Client: What is the target, and where does the binder sit?

Consultant: It is a globin domain-containing protein from Pseudomonas. The site spans helices and a connecting loop, mixing aromatic side chains with charged and polar ones.

Client: The target sequence is: MTTTIPDNSPTNDAALLEETLEMVAERCEDLTPAVYRRFFTQCPPASGLFTIIDPDTPPMGCGQMLFEIISLLRDSAADKSYVPGYMQQIANEHLALQVNEQQLYTDFLNALNDTLAALMDDDWSPAHEQAWRRQITRLVSYLPQTDQ

The starting minibinder, 94 residues long, is: MSELSDVNSDRDRFLLRKILFAAADFLRDGDSESLRDAVEEFAEDRDDLDEVLELILDFIAENKPSLGDPGFFDEDEVRSLLREIFDEIKRERR

Computed backbone of the complex, before any changes:
Amino acid sequence: MTTTIPDNSPTNDAALLEETLEMVAERCEDLTPAVYRRFFTQCPPASGLFTIIDPDTPPMGCGQMLFEIISLLRDSAADKSYVPGYMQQIANEHLALQVNEQQLYTDFLNALNDTLAALMDDDWSPAHEQAWRRQITRLVSYLPQTDQ
Amino acid sequence: MSELSDVNSDRDRFLLRKILFAAADFLRDGDSESLRDAVEEFAEDRDDLDEVLELILDFIAENKPSLGDPGFFDEDEVRSLLREIFDEIKRERR
Repeated sequence: MTTTIPDNSPTNDAALLEETLEMVAERCEDLTPAVYRRFFTQCPPASGLFTIIDPDTPPMGCGQMLFEIISLLRDSAADKSYVPGYMQQIANEHLALQVNEQQLYTDFLNALNDTLAALMDDDWSPAHEQAWRRQITRLVSYLPQTDQ
Repeated sequence: MSELSDVNSDRDRFLLRKILFAAADFLRDGDSESLRDAVEEFAEDRDDLDEVLELILDFIAENKPSLGDPGFFDEDEVRSLLREIFDEIKRERR
């Protein structure tokens, strides 16, 4: 009788992403310094793209960039149709600015995932890991793949 | 003085780009849900809905060449849908 199981991205991913963000908001006053501190530790060359005056204070604009990336992940999990075109446009603009988009985005998104997992601690389940990895992989897949 | 003015400007640009790409996708696939949601998000904290509609339409007109083939962007169809969306928002706020 129930025959409406979708073939696309599971709606369960959207619920798990929202649950994660709600719980992290209760545990962390400001996610931005935690994510960027991990990002620069895991990817030292990325720190050359930012002016770092105080190692405990993220560069200007980092909070807005994190908000945008999290919004794109949430919207991707909800199957919002604008996301693929938006990602391609951003990547084209960044290629004009000489930024290696796919590796940079992958490294940042991995740092975000690891930061969320650490803040969730024992509440981070294999289902959370799978939901976030699926959406991260999906978001990166929208970036242009020009040459091998 | 608003310490949020520059952040709101960058946030506004992000949300307007959402609207632009959602409008393009509506024209391609007929799915208006993403456009409706993006418009409601942008309008959420704004009172002058006629000004908001004009701001959206101005942004679309200025930026639609960045979507590739402008021959597929029927601005009149998008305008009609946006007017319907804003009429709905006005009714909900009464």

How do they meet?

Consultant: Binder helix 2 lies across target F67, Y82 and Y86, while helix 3 reaches the target loop at K80 and S81. Every structure here is modeled, and every binding outcome is predicted from those models, not measured.

Client: Take R11→E/R17→Q. Binder R11 rests against target F67, while R17 touches target Y86 and forms a salt bridge with E93.

Consultant: This variant is predicted to bind far more weakly than the start, our baseline, and has no reliable pose. Losing positive charge near an acidic surface probably hurts.

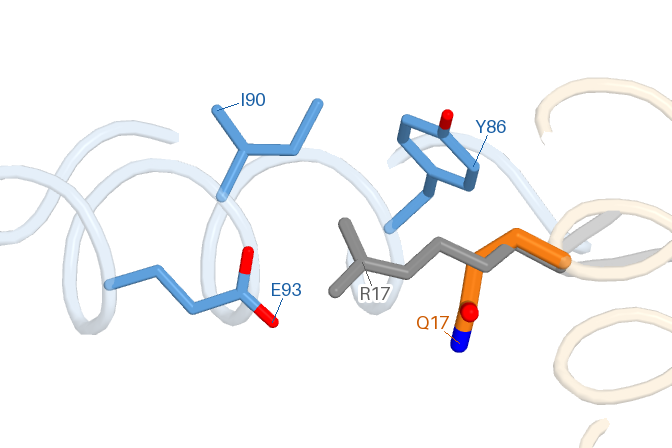
R17→Q overlaid on the baseline pose near target Y86 and E93, with the old side chain gray, the new one orange and target residues blue. The close-ups each come from a single predicted structure, whose polar contacts are dashed; the discussion ignores those that don't recur across predictions.

Client: What about R17→Y/F21→Y? Besides that same arginine, it changes binder F21, which nestles among target Y82, G85, Y86 and Q89.

Consultant: It is predicted to bind more weakly, and its placement is uncertain. Tyrosine cannot replace the salt bridge, and a hydroxyl may fit poorly at binder position 21.

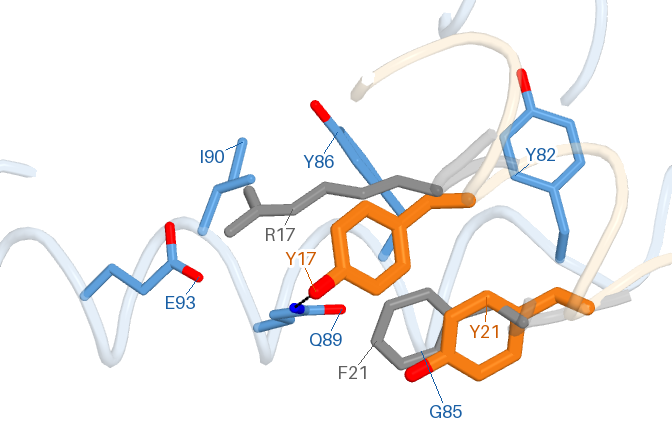
R17→Y/F21→Y beside target Y82, Y86, Q89 and E93.

Client: And R11→E/K18→L/S34→Y? Binder K18 pairs with target D75 and touches Y82; binder S34 hydrogen-bonds to target S81.

Consultant: Weaker binding is predicted, with no dependable pose. Lost polar contacts or the charge reversal could be responsible.

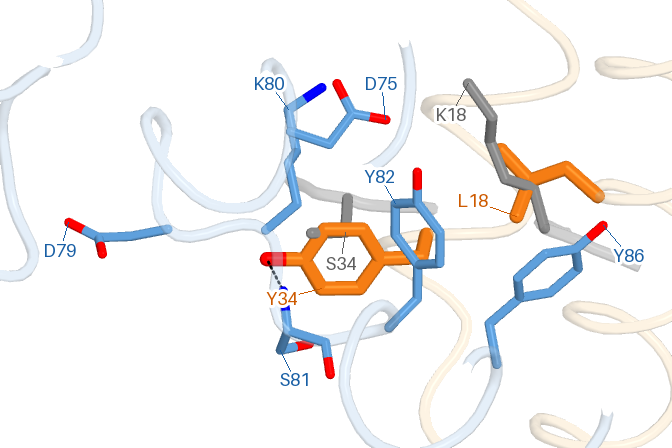
K18→L/S34→Y near target D75, S81 and Y82.

Client: How does D10→M/F14→A/D31→E fare? Binder D10 touches target Q64, F14 sits among target F67, E68, S71, L72 and Y86, and D31 grazes target S81.

Consultant: It is predicted to bind far more weakly and finds no clear position. Alanine likely leaves a hollow where the ring sits, though the other mutations may contribute.

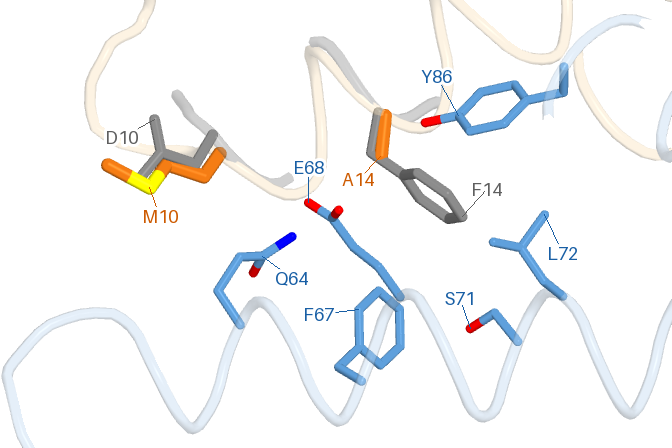
D10→M/F14→A overlaid on the baseline pose, with target Q64, F67, S71 and Y86.

Client: Consider V7→A/S66→A. Binder V7 has no consistent target contact, and S66 only brushes target Q89.

Consultant: This one is predicted to bind about as tightly as the baseline, which stays. The alanines engage the target no more than their predecessors, which may explain the tie.

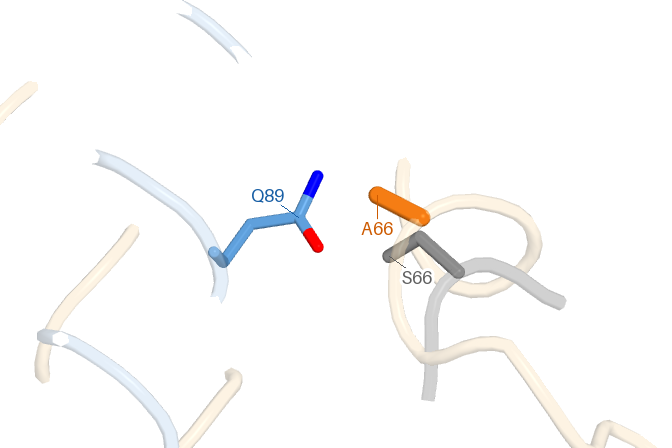
S66→A beside target Q89.

Client: What of D10→T/F14→K/S34→Y? The old residues meet target Q64, the F67 and Y86 patch, and S81, respectively.

Consultant: The prediction is far weaker binding, without a trustworthy pose. Burying a charge between aromatic rings is one plausible cost.

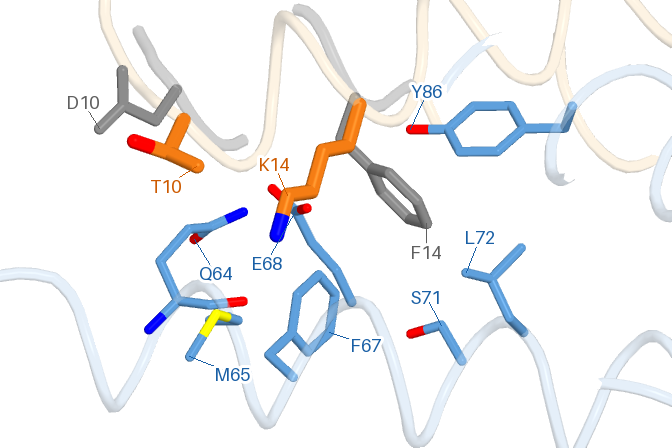
D10→T/F14→K overlaid on the baseline pose near target Q64, F67, E68 and Y86.

Client: Next is R11→Y/R17→M/F21→L, changing residues that contact target F67, E93 and the surface around Y86.

Consultant: It is predicted to bind far more weakly, and its contacts are unresolved. Both arginine charges and the flat ring at binder position 21 disappear together, so any could matter.

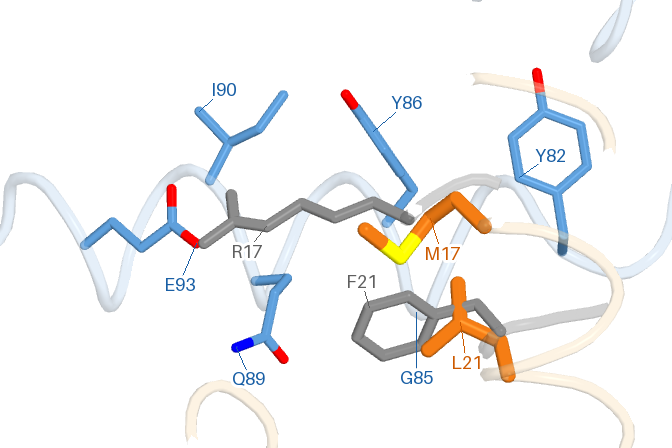
R17→M/F21→L with target Y82, Y86, Q89 and E93.

Client: And F14→D/K18→E/D25→T? Binder F14 covers the aromatic patch, K18 pairs with target D75, and D25 hydrogen-bonds to target S81.

Consultant: Far weaker binding is expected, with no settled pose. Aspartate probably suits the aromatic patch poorly, and glutamate could repel target D75.

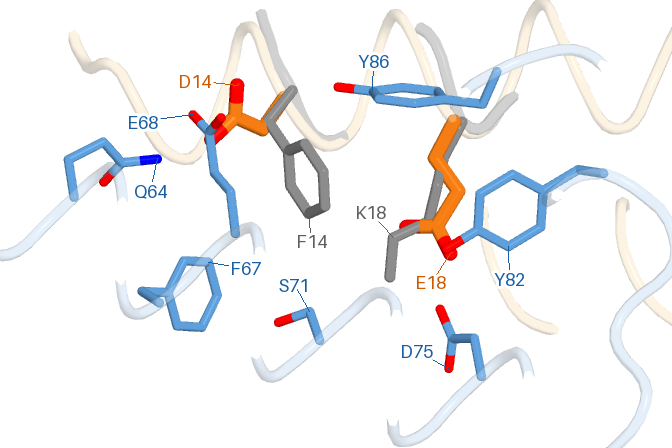
F14→D/K18→E overlaid on the baseline pose beside target F67, E68, D75 and Y82.

Client: What happens with D25→A/S34→N? Both old residues hydrogen-bond to target S81.

Consultant: The variant is predicted to bind more tightly and becomes the baseline. Binder A25 still touches target S81. N34 rests against target K80 and hydrogen-bonds to S81 and the Y82 backbone, while binder D31 gains a hydrogen bond to target S81. The longer amide may reach the loop better, but neither mutation is tested alone.

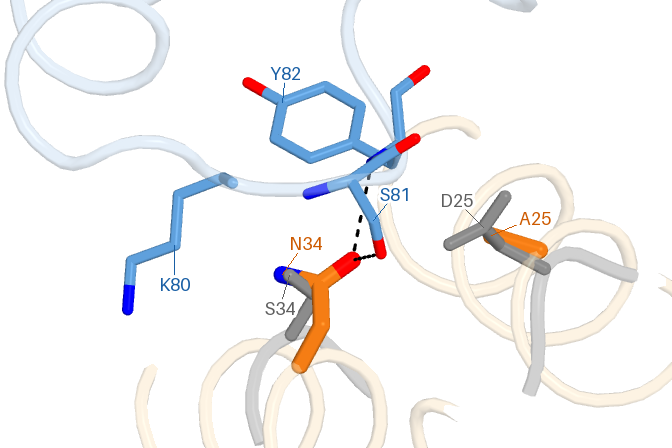
D25→A/S34→N at target K80, S81 and Y82.

Client: Then D29→L/D37→E? Binder D29 lacks a lasting contact, and D37 forms a salt bridge with target K80.

Consultant: Tighter binding is predicted, so both mutations carry forward. E37 keeps the bridge, and L29 skims target S81. Extra reach or the removal of a negative charge might help; the contacts change too little to say.

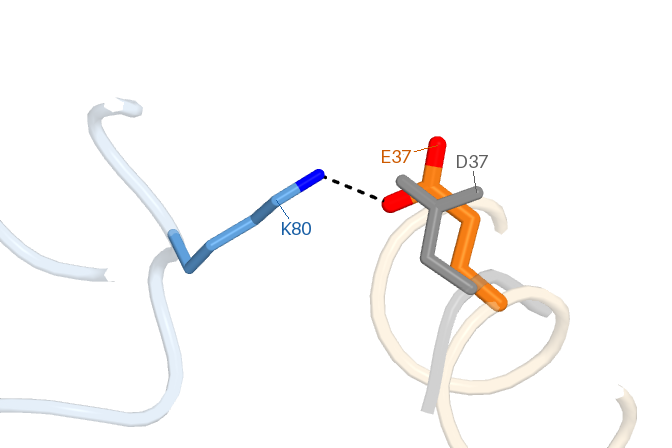
D37→E beside target K80.

Client: How about F14→N/R17→W? Binder F14 lies against target F67, E68, S71 and Y86, and R17 now bridges both target E68 and E93.

Consultant: It is predicted to bind far more weakly, with no convincing placement. Losing the ring's packing along with the salt bridges is the likely cause.

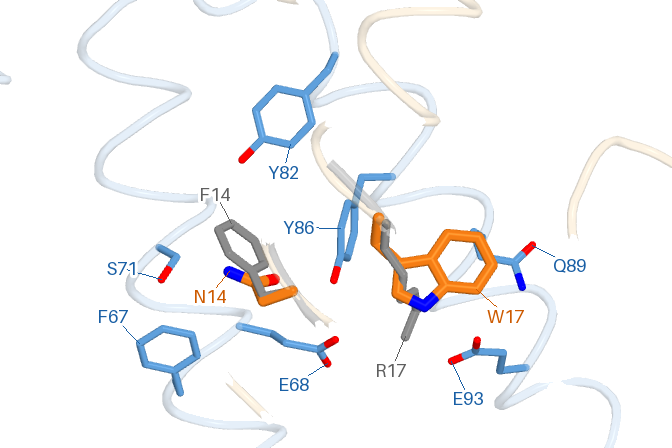
F14→N/R17→W overlaid on the baseline pose among target F67, E68, Y86 and E93.

Client: And R13→I/F21→W? Binder R13 hydrogen-bonds to target Q64, and F21 contacts target Y82, G85, Y86 and Q89.

Consultant: This variant is predicted to bind more weakly. W21 keeps those neighbors and adds a hydrogen bond to target Q89, while I13 makes no regular contact. The lost bond or the larger ring may outweigh that gain.

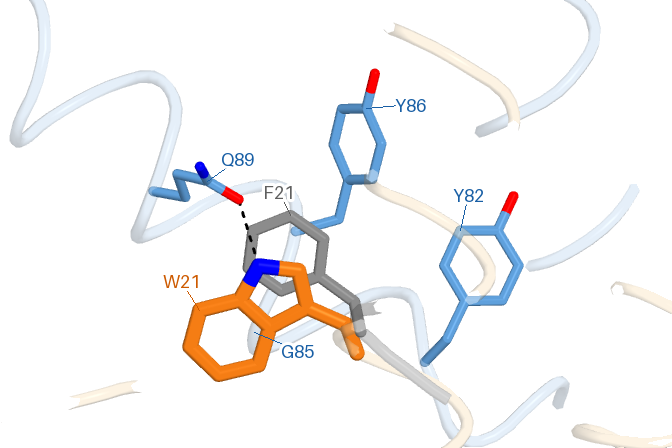
F21→W against target Y82, G85, Y86 and Q89.

Client: Consider D10→L/R17→K/S66→L. Binder D10 touches target Q64, R17 meets target E68, E93 and Y86, and S66 grazes target Q89.

Consultant: It is predicted to bind more tightly and is the new baseline. L10 spreads over target G63, Q64 and F67, and L66 leans on target Q89. K17 loses target E93, keeps E68 and Y86, and hydrogen-bonds to Q89. Elsewhere, binder N34 gains a bond to the target S81 backbone, binder D31 loses its packing there, and binder K18 nears the like-charged target K80. Added nonpolar packing with the positive charge preserved may explain the net gain.

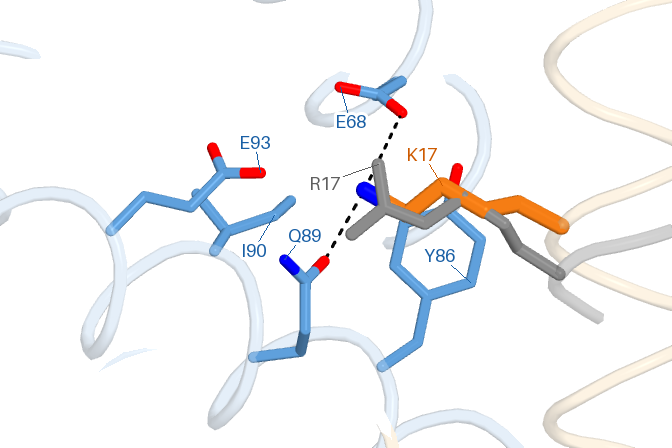
R17→K near target E68, Y86, Q89 and E93.

Client: What about R11→Y/K17→I? Binder R11 now only brushes target F67, while K17 engages target E68, Y86 and Q89.

Consultant: Binding is predicted to be far weaker, and the pose is unreliable. Isoleucine cannot make lysine's polar contacts, a likely cost, although replacing binder R11 may also hurt.

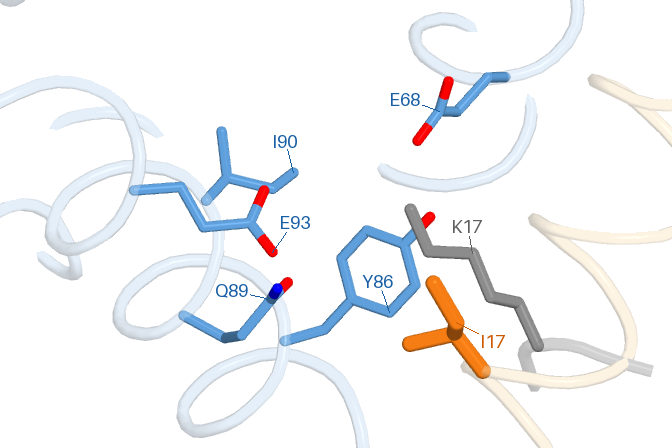
K17→I with target E68, Y86, Q89 and E93.

Client: And A25→S/L29→F? Binder A25 rests on target S81, which L29 just reaches.

Consultant: Predicted binding is essentially unchanged, so the baseline stays. S25 hydrogen-bonds to target S81 and touches Y82, while F29 has no persistent contact. The new bond may merely replace one with water.

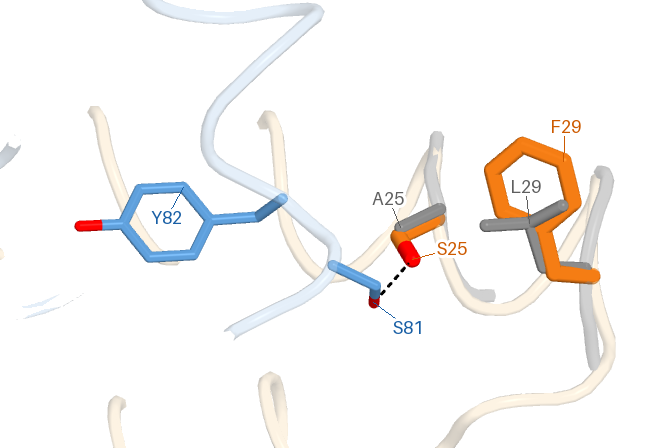
A25→S/L29→F near target S81 and Y82.

Client: How does R11→H/A22→V do? The old residues lightly touch target F67 and Y82, respectively.

Consultant: It is predicted to bind more weakly. Both new side chains press against those partners, but the pose shifts. Despite some added contacts elsewhere, binder K17 loses its bond to target Q89, and F21 leaves target Y82. Closer packing locally may displace the helix.

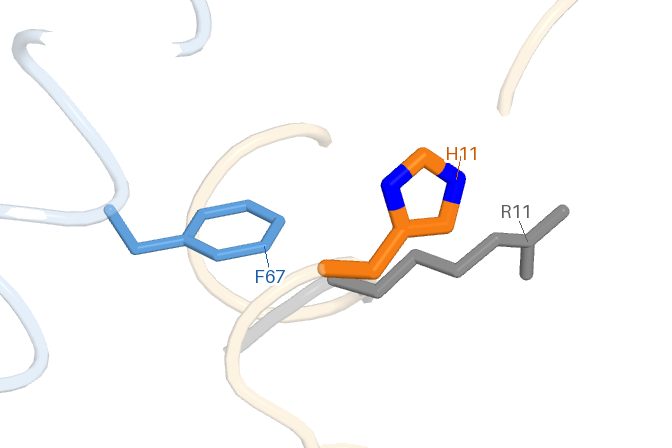
R11→H beside target F67.

Client: Which design comes out best?

Consultant: The one carrying D10→L/R17→K/D25→A/D29→L/S34→N/D37→E/S66→L, which is predicted to bind far more tightly than the start, with a confidently modeled interface.

Its sequence is: MSELSDVNSLRDRFLLKKILFAAAAFLRLGDSENLREAVEEFAEDRDDLDEVLELILDFIAENKPLLGDPGFFDEDEVRSLLREIFDEIKRERR

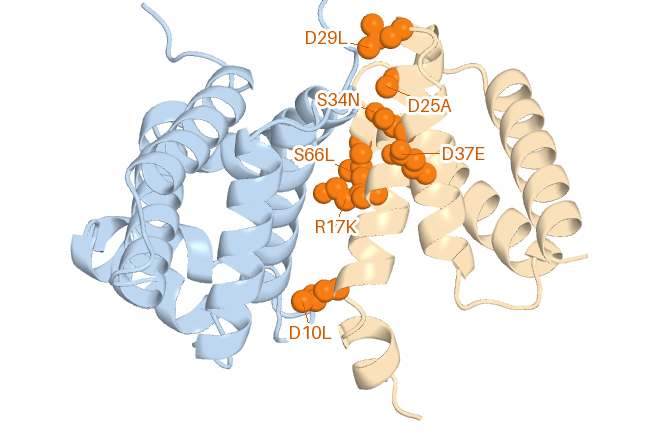
The whole final complex, with the target pale blue, the binder pale orange and side chains that differ from the start as orange spheres.

Client: So what does this target want from a binder?

Consultant: The predictions favor phenylalanines at binder positions 14 and 21, covering the target's F67, Y82 and Y86 surface, with positive side chains at 17 and 18 facing target E68 and D75. Around that core, they favor leucines at binder 10 and 66, R13 near target Q64, and a small residue at 25. Binder D31, N34 and E37 supply polar partners for the target's K80 and S81 loop.

They disfavor variants that make binder position 14 small or polar, remove the positive charge at 17 or 18, or replace F21 or R11, despite R11's light contact. Since every variant combines mutations, these preferences for single positions remain inferences.